The target is a putative pterin-4-alpha-carbinolamine dehydratase from bacteria.

Target sequence: MDRLRRRAYAWSMDIPEGWTLSEDGKALTRTLRLADFSEAFALLSRVALHAEKVDHHPEFTSVWNRIDFRLTSHDAGGVTRRDIALAEAINQLAS

Starting minibinder sequence: DIVFYVDGLDEREVLARIEEAPLSPRQKRILRDMAGLAFRIRRDDPSAPAVIEVDRRGEPTLTMRPGDASAASQ

All structures and effects on binding here are computed, not measured, and reflect how a structure prediction model judges the interface.

The first round makes the edit P66I in the starting design, our initial reference, and gives a much poorer predicted binder. P66 sits in a binder loop and rests against the target's H57, P58 and E59. With isoleucine there, the model cannot place the binder with confidence. Proline's compact ring may suit this largely polar patch better than a bulkier hydrocarbon does.

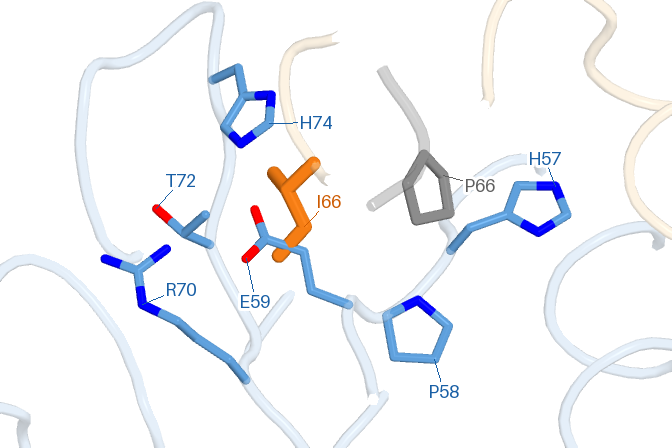
P66I overlaid on the reference pose near target H57, P58 and E59, with the old side chain in gray, the new one in orange and target residues in blue. The close-ups each come from a single predicted structure, whose polar contacts are dashed; the description keeps to bonds found in a majority of the models.

Round 2 tries I41V, and predicted affinity is far lower. From the binder's second helix, I41 reaches the target's A48 and F60. Valine is just one carbon smaller, yet no reliable complex emerges, which suggests that this hydrophobic contact needs the full reach of isoleucine.

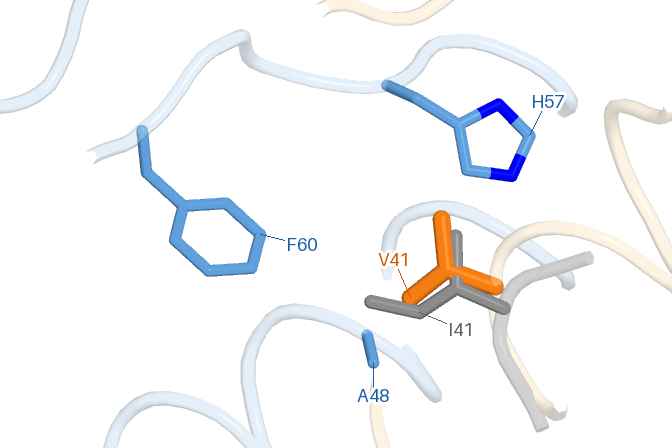
I41V beside target A48, H57 and F60.

With L37M/P66K, round 3 is expected to give a weaker binder. On the second helix, methionine keeps leucine's contacts with target F41 and L44 and adds S45. Lysine loses proline's contact with target P58, but gains H74 and hydrogen bonds to H57, E59 and T72. These added contacts do not explain the decline, and neither edit can be blamed alone.

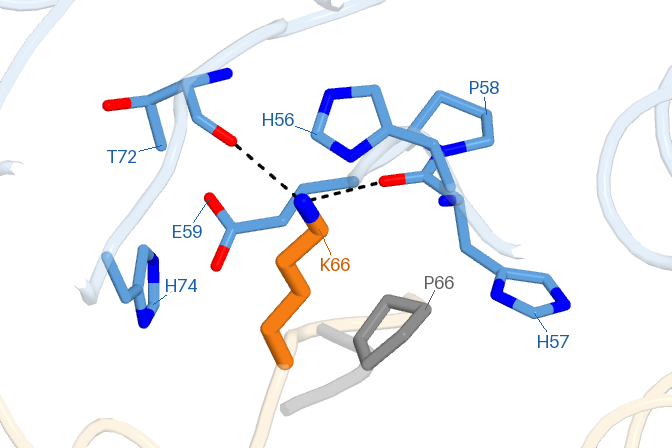
P66K among target H57, P58, E59, T72 and H74.

Round 4 tests L37V, which is predicted to be strongly deleterious. The binder's leucine lies against target F41 and L44, whereas the valine variant has no dependable binding pose. Valine is shorter and less at home in a helix, so it may both underfill the site and unsettle the helix.

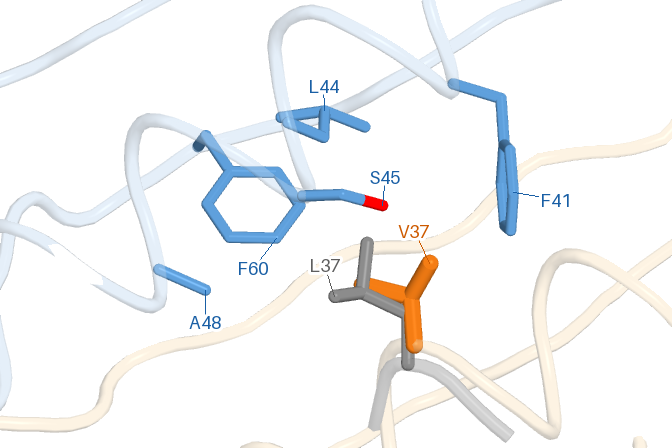
L37V facing target F41, L44 and A48.

In round 5, I30F/A69L is much less likely to bind, by the model. I30, on the second helix, nestles against target F37 and W64, while A69, on the third, has no lasting contact with the target. The variant cannot be docked convincingly. Crowding by the larger ring at position 30 is plausible, although the paired edit leaves the cause open.

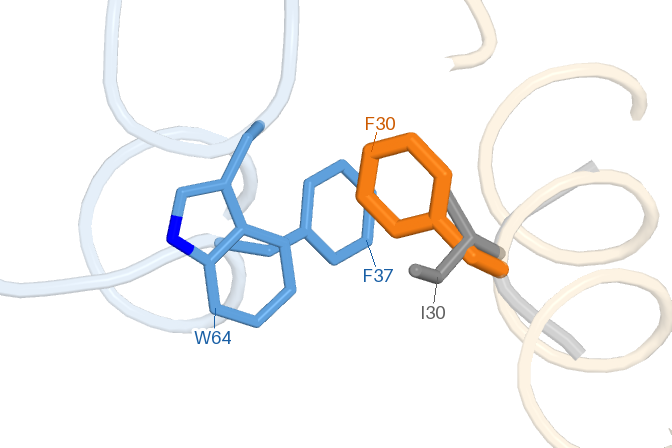
I30F overlaid on the reference pose, next to target F37 and W64.

Round 6 combines L37V/M64H, and the result is a far poorer predicted binder. M64, in the binder's third strand, both pairs its backbone with target F60 and packs against that residue. The variant's placement is uncertain. A polar histidine may be a poor partner for F60, but L37V alone already causes a large drop, so we learn little about M64H.

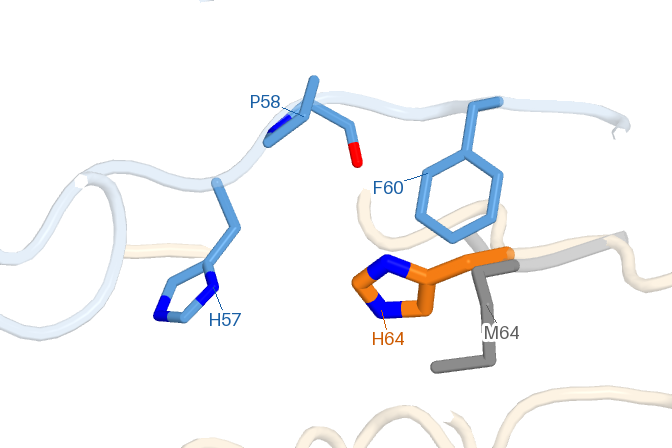
M64H near target H57, P58 and F60.

D33E/A69Q, in round 7, is predicted to be neutral. On the second helix, glutamate lies against target F37 and F41 just as aspartate does, and the binder's new Q69 only grazes target H74. Keeping the same charge and partners at position 33 probably leaves little to change. The starting design remains the reference.

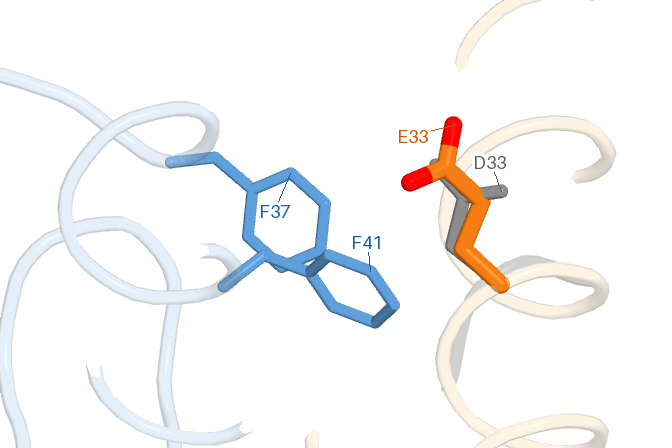
D33E alongside target F37 and F41.

Round 8 introduces D44K/P66T, and predicted affinity is about the same. D44, on the second helix, holds a negative charge close to the target's negative E52. Lysine keeps the contact without that repulsion. Threonine at binder position 66 gives up target P58, stays against H57 and E59, and hydrogen bonds to E59 and H74. The edits may each be neutral or may cancel, and neither is kept.

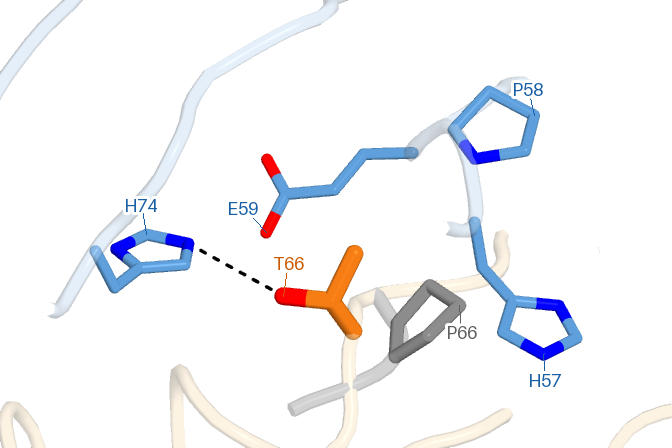
P66T with target H57, P58, E59 and H74.

The edit in round 9 is D45P, which is expected to make a much weaker binder. D45 lies in the loop after the second helix and has no consistent target contact, yet the variant lacks a trustworthy pose. Contacts do not account for this. Proline restricts the backbone and lacks an amide hydrogen, so it may distort the exit from the helix.

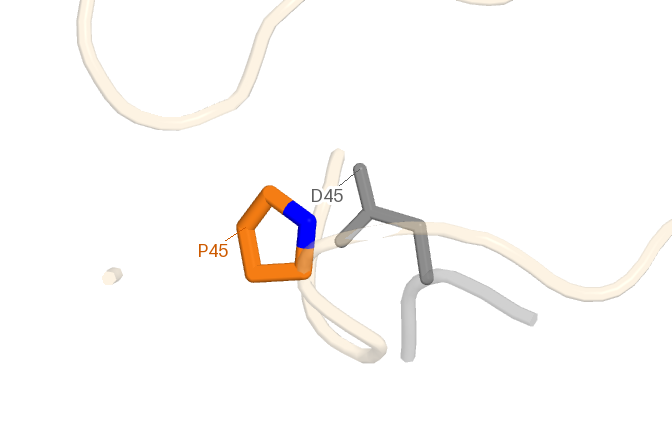
D45P overlaid on the reference pose, with no target residue near enough to draw.

For M64N/A71L in round 10, predicted affinity is far lower. Binder A71, on the third helix, makes no steady contact, whereas M64 lies against target F60. The model finds no convincing arrangement for the variant. Asparagine could still pair through its backbone, so lost hydrophobic packing is a reasonable suspect, though A71L may contribute.

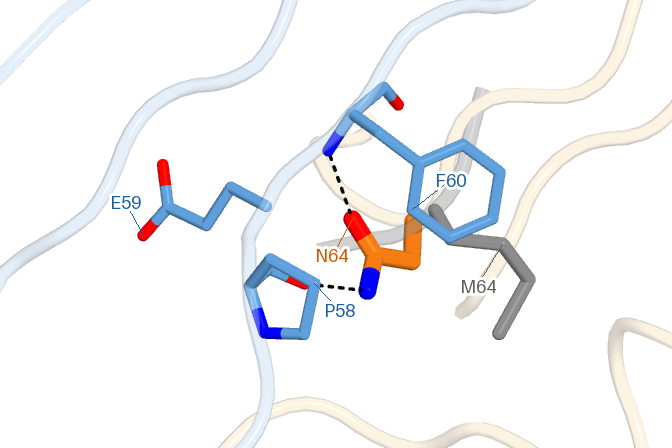
M64N beside target P58, E59 and F60.

Round 11 tries D44S and yields a better predicted binder. Serine still touches target E52 but carries no charge, and the neighbouring binder residue D45 now settles against target H57. Relief of repulsion is a likely contributor. Lysine also removed that repulsion in round 8 without a net gain, so either serine's small size matters or P66T masked a benefit. The design with D44S becomes the reference.

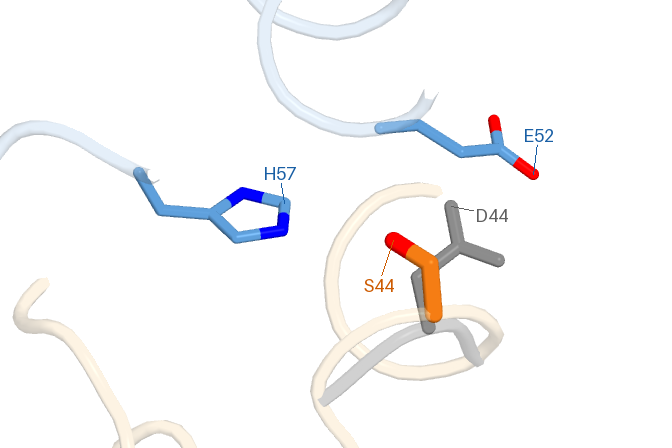
D44S near target E52 and H57.

In round 12, E59T/R65N is predicted to be highly deleterious. The binder's own E59, in the third strand, only brushes target V63 and W64. Threonine packs against W64 and hydrogen bonds to it, and binder P60 gains contact with W64 too. At loop position 65, asparagine touches the target's E59, as arginine did. The contacts offer no clear cause, though removing a positive charge beside that target glutamate could cost some attraction.

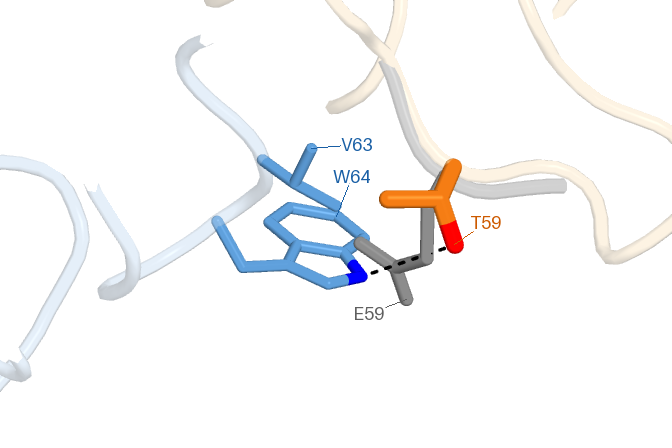
The binder edit E59T next to target V63 and W64.

Round 13 applies P66I on top of D44S, and the design is much less likely to bind, by the model. The reference proline still meets target H57, P58 and E59, and isoleucine again leaves the binder without a secure placement. The gain at position 44 does not make this edit tolerable.

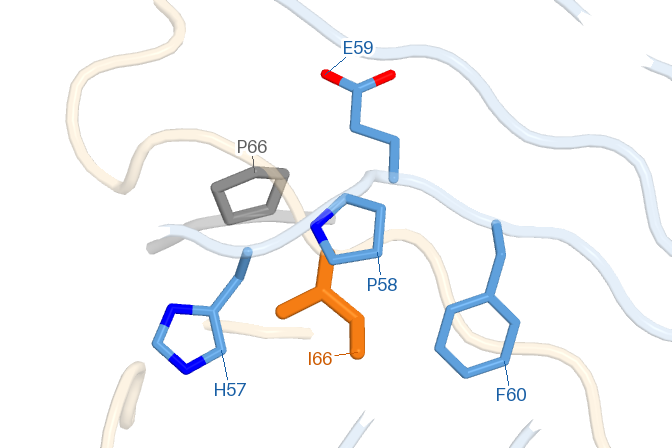
P66I with target H57, P58, E59 and F60.

L37S, in round 14, gives a far poorer predicted binder. A small polar side chain replaces the leucine that covers target F41 and L44, and no well-defined complex is predicted. Together with L37V, this suggests that the position needs a sizeable nonpolar side chain.

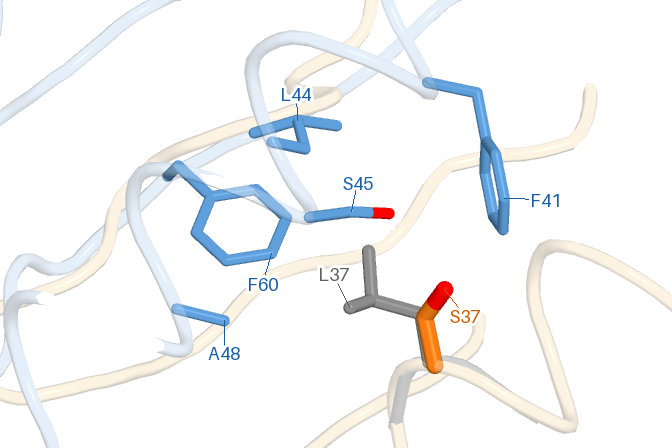
L37S overlaid on the reference pose, facing target F41, L44 and A48.

Round 15 pairs L37F/R40W, both on the second helix, and is expected to produce a much weaker binder. Phenylalanine keeps target F41 and L44 and also reaches S45, A48 and F60. Tryptophan trades arginine's salt bridge with target E52 for packing against A48 and L49. Elsewhere, binder M34 loses target S62, binder I41 loses target A48, and binder S44 switches from packing against E52 to hydrogen bonding with it. The lost salt bridge, or a helix displaced by bulky rings, could be responsible, but the two edits cannot be separated.

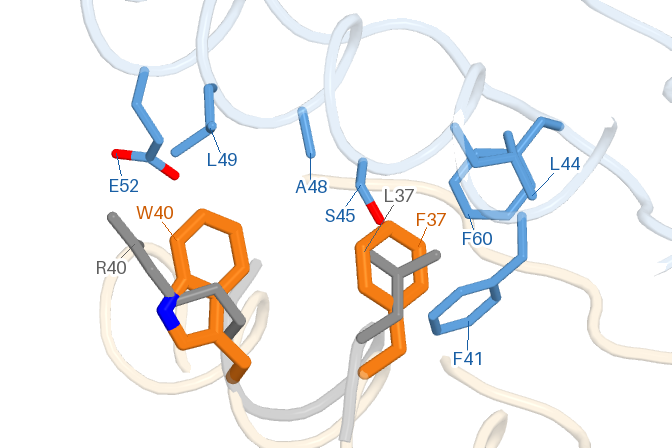
L37F/R40W among target F41, L44, A48, L49, E52 and F60.

With L62Q in round 16, predicted affinity is much lower. L62, in the binder's third strand, leans on target F60 while its backbone pairs with target S62. The model is unsure where the glutamine variant sits. A polar amide is probably a poor substitute against the aromatic ring, and losing that packing may also loosen the strand pairing.

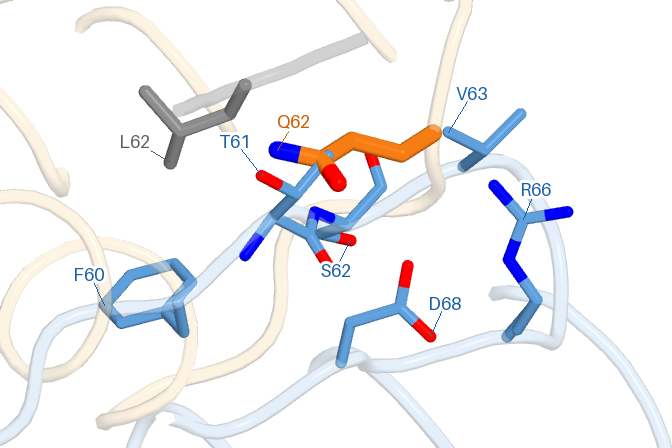
L62Q overlaid on the reference pose near target F60, T61, S62 and V63.

Round 17 makes D45E/P66R, and the design is about as likely to bind as the reference, by the model. Glutamate keeps the binder loop's contact with target H57, to which binder S44 now hydrogen bonds. Arginine behaves like the lysine of round 3, leaving target P58, reaching H74 and hydrogen bonding to H57, E59 and T72. Such bonds compete with water and may only repay the loss of proline. The edits are not carried forward.

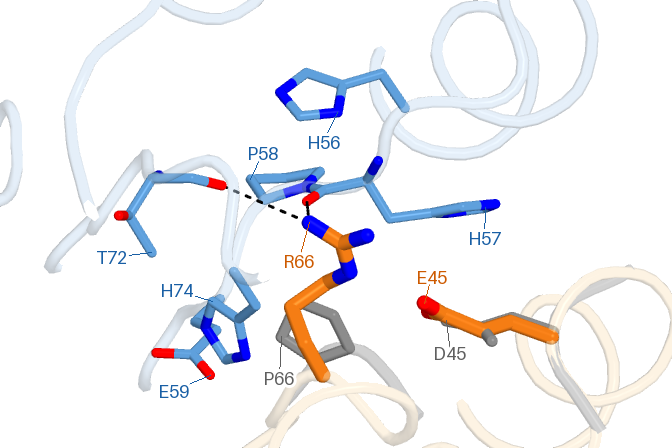
D45E/P66R around target H57, P58, E59, T72 and H74.

In round 18, R12A/M34Y is predicted to be beneficial. Position 12, on the binder's first helix, has no stable target contact before or after. On the second helix, M34 touches target F37 and S62. Tyrosine keeps both, adds F41, and hydrogen bonds to S62 and to the backbone of S62 and W64. Its ring appears to suit the target's phenylalanines while its hydroxyl finds polar partners beside them. M34Y is thus the likelier source of the gain, though it is not tested apart from R12A. Both edits are kept.

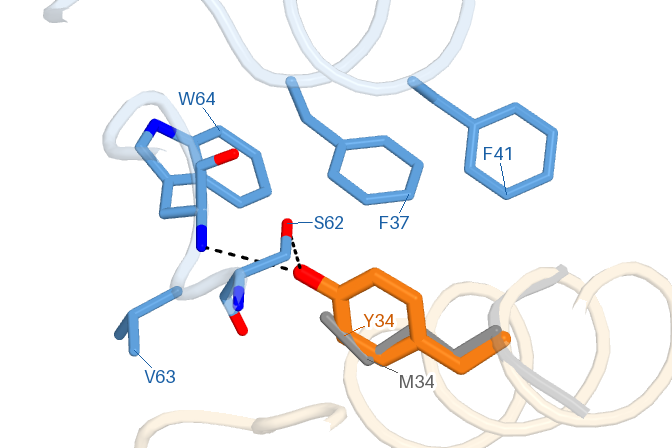
M34Y among target F37, F41, S62 and W64.

The best design overall carries R12A/M34Y/D44S and is a far better predicted binder than the starting design, with a confidently modelled interface.

Final sequence: DIVFYVDGLDEAEVLARIEEAPLSPRQKRILRDYAGLAFRIRRSDPSAPAVIEVDRRGEPTLTMRPGDASAASQ

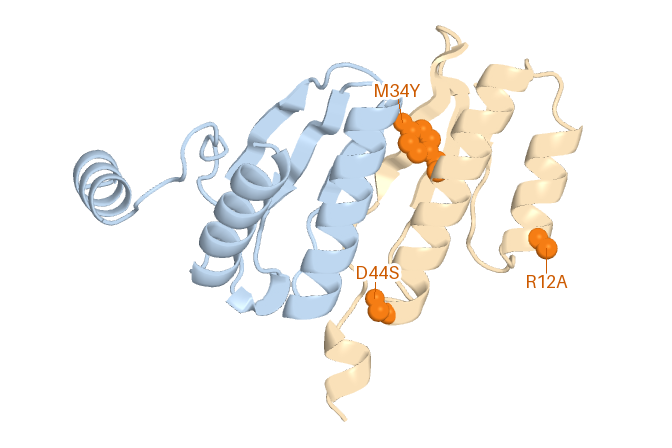
The whole final complex, with the target in pale blue, the binder in pale orange and the side chains changed by R12A/M34Y/D44S as orange spheres.

For this target, the predictions favor a binder that lays a helix across a hydrophobic surface and pairs a strand with the adjacent target strand. On the helix, binder I30 covers target F37 and W64, L37 covers F41 and L44, and I41 covers A48 and F60. Leucine and isoleucine appear to supply the needed size and shape. On the strand, binder L62 and M64 pair with the backbone of target S62 and F60 and offer nonpolar side chains to F60. The evidence is firmest for positions 37, 41 and 62, where single edits were tested.

Around this core, the predictions favor tyrosine at binder position 34, seen together with R12A, and a small uncharged serine at 44 beside target E52. They also support keeping binder R40 and R65 near target E52 and E59, although each was changed only in a pair. Proline serves at binder position 66, where threonine and arginine appear tolerated in paired edits without a net gain.

They argue against shortening the side chains at binder positions 37 and 41, making 37 or 62 polar, keeping aspartate at 44, and placing proline at 45 or isoleucine at 66. Extra bulk or extra hydrogen bonds alone do not reliably raise predicted affinity.